The starting design was a minibinder of 93 residues, set against a CHAP domain-containing protein from Bacteroidota. One of its strands paired with a target strand, while its helix rested on a neighbouring target loop. All structures here were computed, and every judgement of binding came from prediction rather than measurement.

The target, possibly a single domain of the full protein: MKRIIFITTLLIMSIFSLTSKGQTLPPLNQKIVDYVKTVIGKKVDRGECWDLANRALTDNKAEWDGEYKYGTLLNPKKDEILPGDIIQFEKVKVVFKVGNTTTTEMMPHHTAIVYRVIEAGTYELAHQNTGFSGRKVGLSEFNLNNMVKGKIYFYRPEYKK

The starting binder: MDFDFDSADDKTMTLVYTDKSGETFRFKWERDEENGTVTAVFERLNGDDGEDDPVTEMLFDEDLSNEELAREFRSMLRRYDDDASDEDIRLER

This is the structural model for those sequences.
């Protein structure tokens, strides 16, 4: 009856650490995060990665090109990445190890939403059409240090001026 | 559901699943006898746009059984299709 308590406690500690970083988000970023919360575990449109970003931006009346420029391009060396920002992956290869398994994820053209910032360079992403989440919106950890090739682009969603 | 692994190549195995919408998934593994490892590749197979889809490759530092590898495939399939049935998984020749 009491055998799993340590695992639960460790998870609770991680959750508290993440929430202690909660700050006032730009209003549109907060709306996008709120939208993502409502669709976790659900299929958005066709279940493709772009569909999630499209629905989040469109439903919240963001100004964007309707393609792959989701807002203001950020410079991650100067700009803080926030929950609600959108990531585009281009020809990206990520390599990471869990236990005895080394996983390589190849993302030639992929879109995700930053759901939480764990620390600079480490994010919890919301996306569809991945090996971790399949066709439903799922969350996965992404660490920039695990990227071995390709390019990523961070966008701050914007309203029309 | 059990697959007849005795009739398949011991070093290379391919499983295929087609969902109700006609979307096809493939899981292929190869054993590396020299290093005692297994490499498995999960991918979605679609006609025109397959090259844009993510591909997941897993290197297992140990020689997993065919049954363990088949369970990995089922685990990944359930992320795409909650209703995935073992009856629709087939061994590719």
């Amino acid at each position: 009856m009491k055998r799993i308590i340590f695992i639960t406690t460790l998870l609770i500690m991680s959750i508290f650490s993440l929430t202690s970083k909660g700050q006032t988000l730009p209003p549109l970023n907060q709306k996008i995060v709120d939208y993502v919360k409502t669709v976790i575990g659900k299929k958005v449109d066709r279940g493709e990665c772009w569909d999630l970003a499209n629905r989040a931006l469109t439903d919240n009346k963001a100004e964007w090109d309707g393609e792959y420029k989701y807002g203001t391009l950020l410079n991650p060396k100067k700009d803080e990445i926030l929950p609600g920002d959108i990531i585009q992956f281009e020809k990206v290869k990520v390599v990471f190890k869990v236990g005895n398994t080394t996983t390589t994820e190849m993302m030639p053209h992929h879109t995700a939403i930053v759901y939480r910032v764990i620390e600079a360079g480490t994010y919890e992403l919301a996306h569809q059409n991945t090996g971790f989440s399949g066709r439903k919106v799922g969350l996965s950890e992404f660490n920039l240090n695990n990227m071995v090739k390709g390019k990523i682009y961070f966008y701050r969603p914007e309203y029309k001026k | 559901m059990d697959f007849d692994f005795d009739s398949a190549d011991d070093k290379t195995m391919t499983l295929v699943y087609t969902d109700k919408s006609g979307e096809t998934f493939r899981f292929k593994w190869e054993r590396d006898e020299e290093n005692g490892t297994v490499t498995a590749v999960f991918e979605r197979l679609n006609g025109d746009d397959g090259e844009d889809d993510p591909v997941t490759e897993m290197l297992f530092d140990e020689d997993l059984s065919n049954e363990e590898l088949a369970r990995e495939f089922r685990s990944m399939l359930r992320r795409y299709d909650d209703d995935a049935s073992d009856e629709d998984i087939r061994l590719e020749r």

Along and just beyond the binder's fourth strand, Val55, Glu57, Leu59 and Asp61 made backbone hydrogen bonds with target Met106, Thr104, Thr102 and Asn100, respectively. From the helix, Met76, Arg79 and Tyr80 met the target loop spanning Asn129 to Lys136. Salt bridges joined binder Glu23, Arg44, Asp61 and Asp82 to target Arg135, Glu48, Lys97 and Lys136, in that order. Each candidate was made by mutating the best binder so far, called the reference, and was compared with it.

The first candidate, with phenylalanine in place of Tyr80, was expected to make little difference. Removing the hydroxyl cost a hydrogen bond to the backbone of target Thr130, but the ring packed against that residue, Gly134 and Arg135. The bond therefore seemed dispensable, though the mutation was not kept.

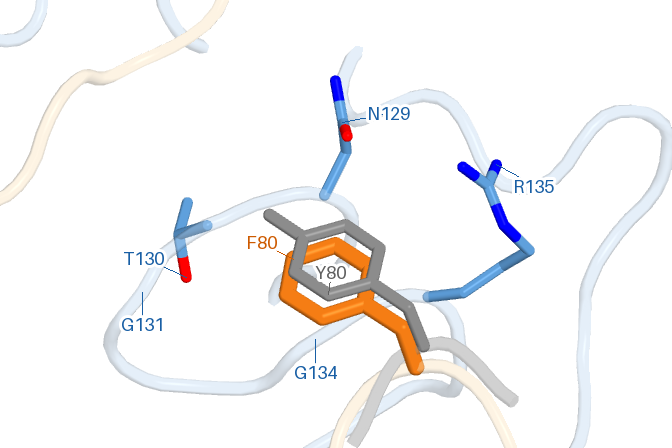
Phenylalanine in place of Tyr80 near target Thr130, Gly134 and Arg135, with the old side chain gray, the new one orange and the target blue. In every panel, a dashed line is a polar contact in that particular model; the text counts only contacts that most of the models share.

Valine in place of Glu51 and tryptophan in place of Pro54, both in the fourth strand, were together expected to hurt badly. Pro54 had rested against target Asn129, while Glu51 had no lasting contact. The candidate could not be placed reliably on the target, so the cause remained unclear.

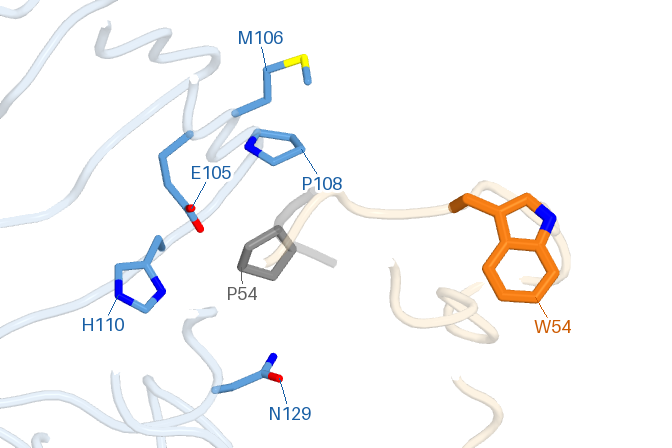
Tryptophan in place of Pro54, overlaid on the reference pose near target Met106, Pro108 and Asn129.

Tryptophan in place of Tyr80 was expected to help, and this candidate became the reference. Like phenylalanine, it gave up the hydrogen bond and covered target Thr130, Gly134 and Arg135, but its larger ring also reached Asn129. Broader coverage of the loop was a plausible source of the gain. Nearby, binder Arg44 traded its salt bridge with target Glu48 for a hydrogen bond to Asn129. Binder Pro54 lost its packing on Asn129, and binder Asp53 no longer lay near the like charge of Glu48.

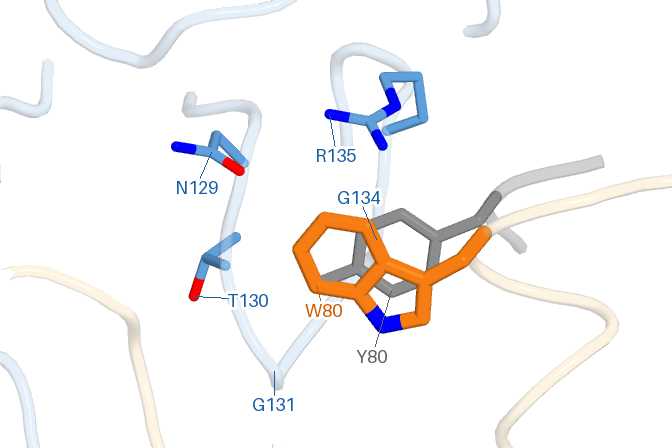
Tryptophan in place of Tyr80 beside target Asn129, Thr130, Gly134 and Arg135.

The next candidate combined valine in place of Asp53, tyrosine in place of Thr56, and asparagine in place of both Glu57 and Arg79. It was expected to hurt severely. In the reference, Thr56 had hydrogen-bonded to target Glu105, and Arg79 to the backbone of target Gly131. Disturbing strand and helix together may have been too much, but no trustworthy pose emerged to show it.

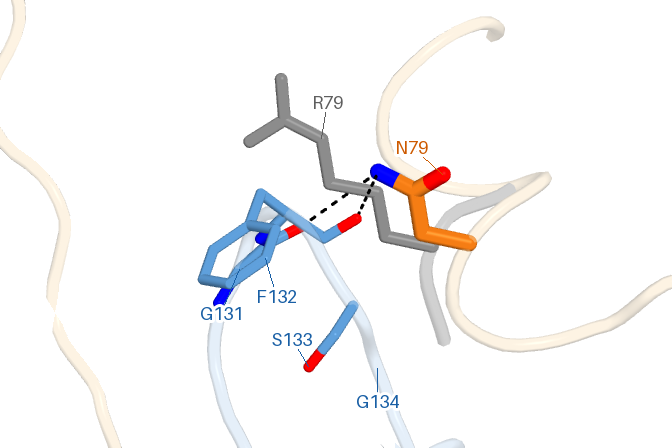
Asparagine in place of Arg79, with target Gly131 through Gly134.

Proline in place of Glu51, leucine in place of both Glu57 and Phe60, and asparagine in place of Asp61 were expected to hurt greatly as a set. The contacts offered little explanation, since the backbone bonds to target Thr104 and Asn100 survived, as did packing on Thr101. Proline may have strained the binder's strand, but its effect was not isolated.

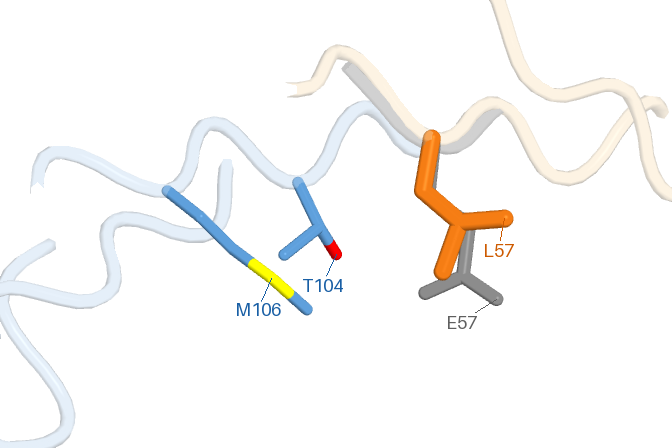
Leucine in place of Glu57 alongside target Thr104 and Met106.

With phenylalanine in place of Asp53 and serine in place of Arg79, the change was expected to hurt. The phenylalanine only grazed the target. Arginine had hydrogen-bonded to the backbone of target Gly131 and Arg135, whereas serine bonded to that of Phe132 and leaned on Ser133. This altered hold on the loop may have been poorer, although either mutation could have been responsible.

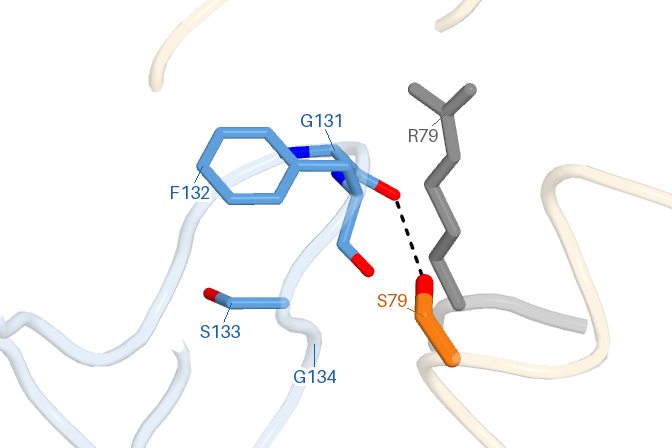
Serine in place of Arg79 near target Gly131, Phe132 and Ser133.

Threonine in place of Leu59 was expected neither to help nor to hurt, and the reference stood. This strand position bonded to target Thr102 through its backbone, which either residue could supply.

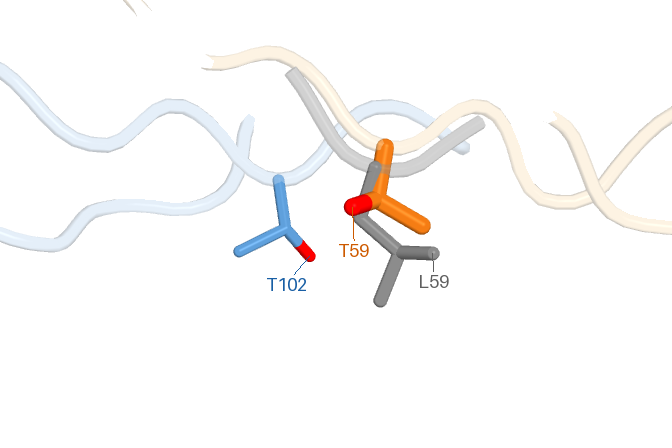
Threonine in place of Leu59 opposite target Thr102.

Another candidate carried arginine in place of Glu23, serine in place of Arg44, and asparagine in place of both Asp52 and Asp82. These mutations were expected to hurt a great deal. Position 23, in the second strand, now presented a positive charge to target Arg135, and position 82 lost its salt bridge to Lys136. Ser44 lacked the hydrogen bond to target Asn129, although Arg23 made one. Spoiled charge pairing was a likely reason for the decline.

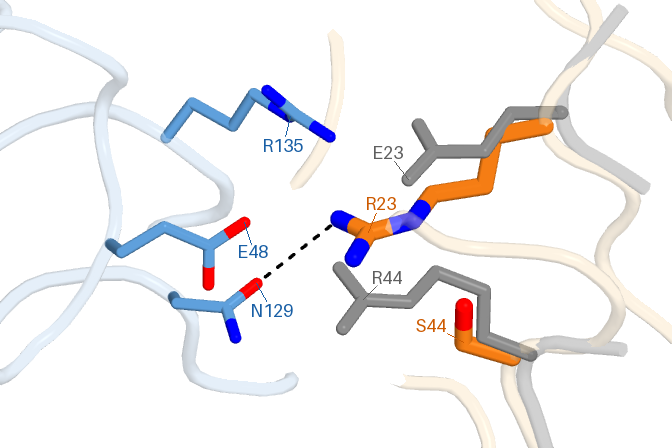
Arginine in place of Glu23 and serine in place of Arg44, with target Glu48, Asn129 and Arg135.

Threonine in place of Leu59 then returned with leucine in place of Met76. The pair was expected to help, and both entered the reference. Thr59 kept the backbone bond to target Thr102, while helix position 76 had no persistent target contact in either the preceding reference or the candidate. Because threonine alone had been neutral, the gain appeared to need Leu76, by itself or in combination, but the contacts did not reveal why.

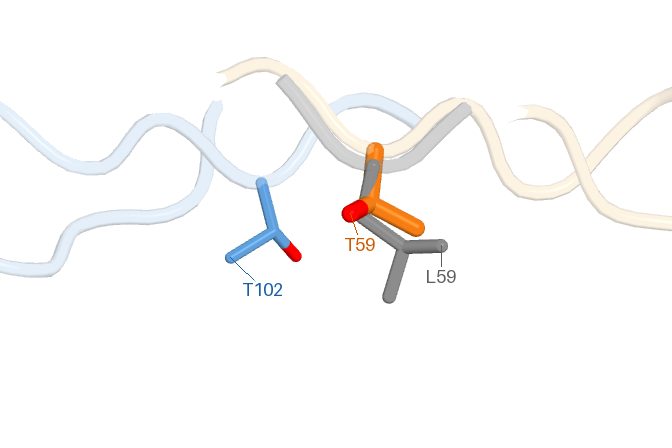
Threonine in place of Leu59 next to target Thr102.

Asparagine in place of Asp53 was expected to leave binding much as it was, and was not adopted. Either side chain merely brushed target Met106 and Pro108, suggesting that the charge mattered little at this edge of the interface.

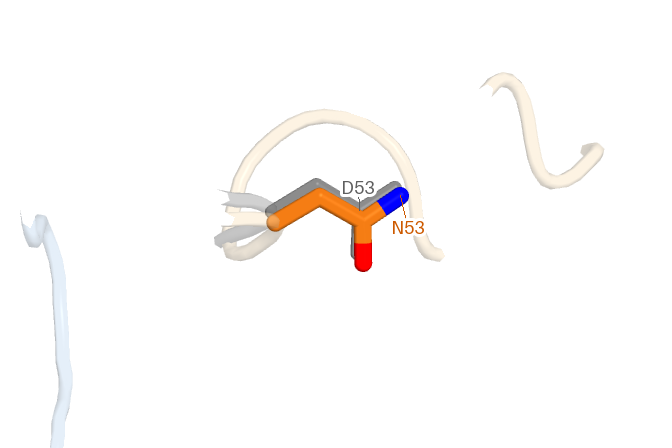
Asparagine in place of Asp53, with no target residue near enough to draw.

A candidate with tyrosine in place of Phe60 was expected to hurt binding. Both rings packed against target Thr101, so the contacts left the result unexplained. The added hydroxyl may have been awkward to accommodate on this part of the strand.

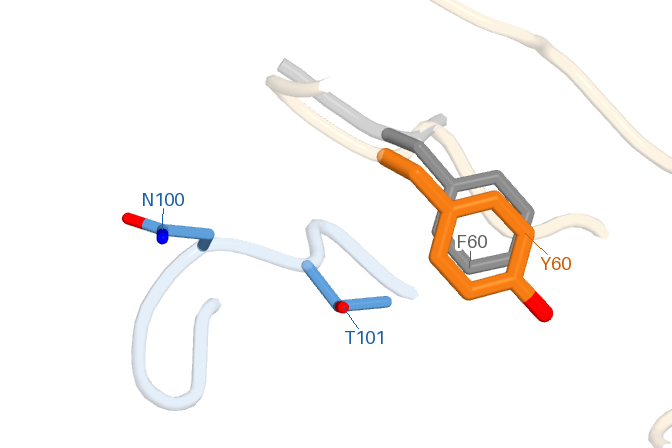
Tyrosine in place of Phe60 beside target Asn100 and Thr101.

Serine in place of Glu43, threonine in place of Asp49, isoleucine in place of Val55 and glutamine in place of Arg71 arrived together. They were expected to help, and all were carried forward. Only position 55 touched the target consistently. It retained its backbone bond to target Met106, while packing against that methionine passed to binder Pro54, and binder Arg79 ceased to rest on target Ser133. These small shifts singled out no mutation for credit.

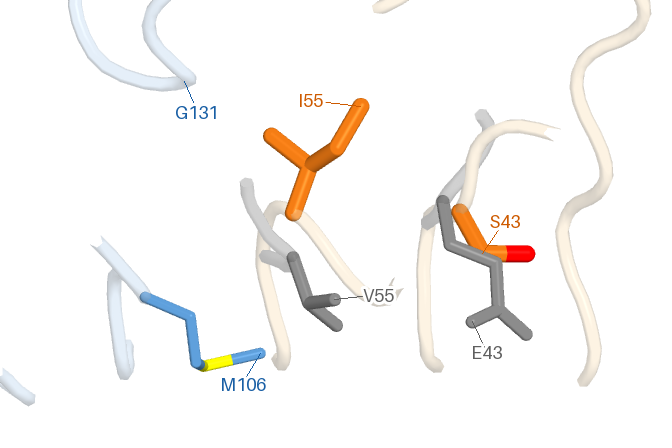
Isoleucine in place of Val55 and serine in place of Glu43, with target Met106 and Gly131.

For glycine in place of Glu67, no appreciable change was expected, and the reference was retained. Neither residue engaged the target from this helix position. Glycine often destabilizes helices, but no cost to predicted binding was evident.

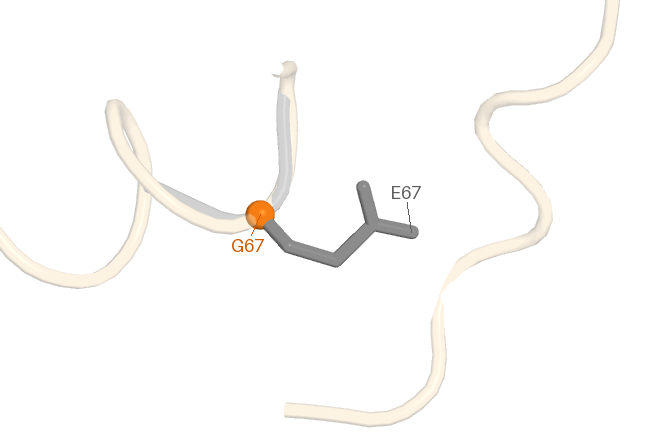
Glycine in place of Glu67, with no target residue within drawing range.

Histidine in place of Arg44, tryptophan in place of Pro54, serine in place of Trp80 and glutamine in place of Asp82 were jointly expected to hurt severely. In an altered pose, Trp54 packed widely, reaching target Glu105, Met107, His110 and His127 among others. Yet Ser80 scarcely met the loop, the salt bridge to target Lys136 disappeared, and binder Thr56 and Arg79 lost their hydrogen bonds to the target. The new packing apparently could not replace what had been given up.

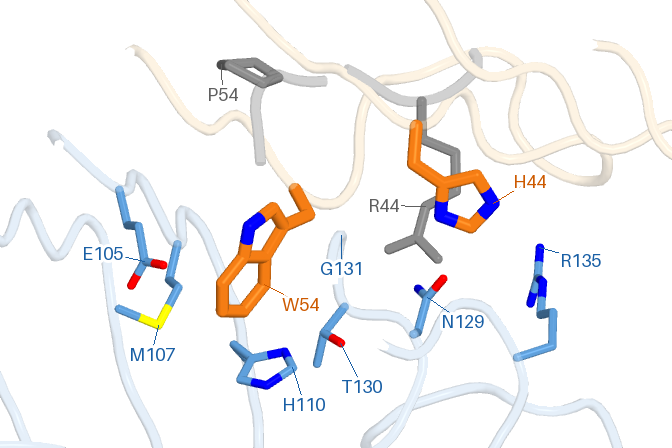
Tryptophan in place of Pro54 and histidine in place of Arg44 near target Glu105, Met107, His110 and Asn129, with the old binder overlaid on the new pose.

Threonine in place of both Arg44 and Trp80, glutamine in place of Thr59 and histidine in place of Asp61 made a combination expected to hurt heavily. It removed the side chains that had bonded to target Asn129, covered the loop and paired with Lys97. Any of those losses could have mattered, but the modelled arrangement was too uncertain to interpret.

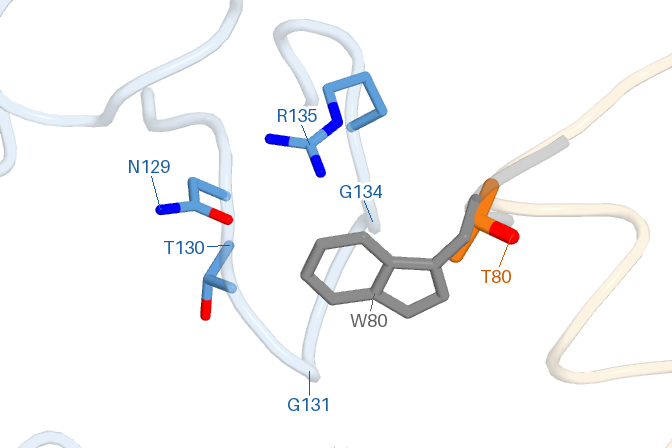
Threonine in place of Trp80, overlaid on the reference pose near target Asn129, Thr130, Gly134 and Arg135.

The best design was thus the reference carrying Ser43, Thr49, Ile55, Thr59, Gln71, Leu76 and Trp80. Together these mutations were expected to help greatly relative to the start, and the interface was predicted with confidence.

Its sequence: MDFDFDSADDKTMTLVYTDKSGETFRFKWERDEENGTVTAVFSRLNGDTGEDDPITEMTFDEDLSNEELAQEFRSLLRRWDDDASDEDIRLER

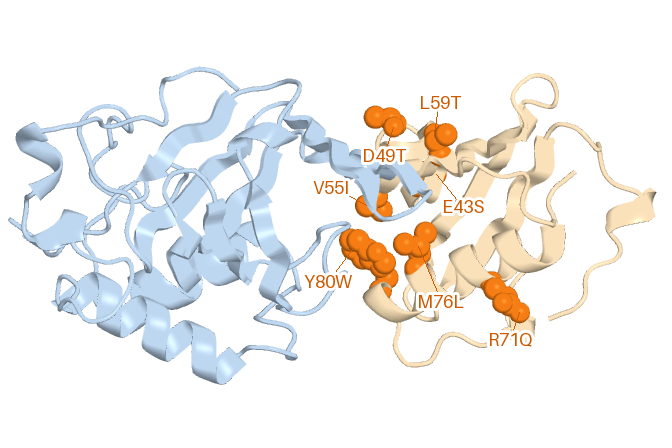
The whole final complex, with the target pale blue, the binder pale orange and the side chains that differ from the start as orange spheres.

The predictions favored a binder whose backbone at positions 55, 57, 59 and 61 paired with target Asn100 through Met106. Along that stretch, the best design offered a threonine at 56 to bond with target Glu105 and nonpolar side chains at 58 and 60 against Thr101, with phenylalanine preferred to tyrosine at 60. At the target loop, the clearest preference was for a large aromatic residue at binder position 80, where tryptophan surpassed tyrosine and phenylalanine. Leucine at 76 was also favored alongside Thr59, despite lacking a steady contact.

On the weaker evidence of grouped mutations, the predictions favored keeping hydrogen-bonding arginines at binder positions 44 and 79, and acidic residues at 23, 61 and 82 facing target Arg135, Lys97 and Lys136. With the same caution, they argued against a positive charge at 23, small side chains at 79 or 80, tryptophan at 54 and proline at 51.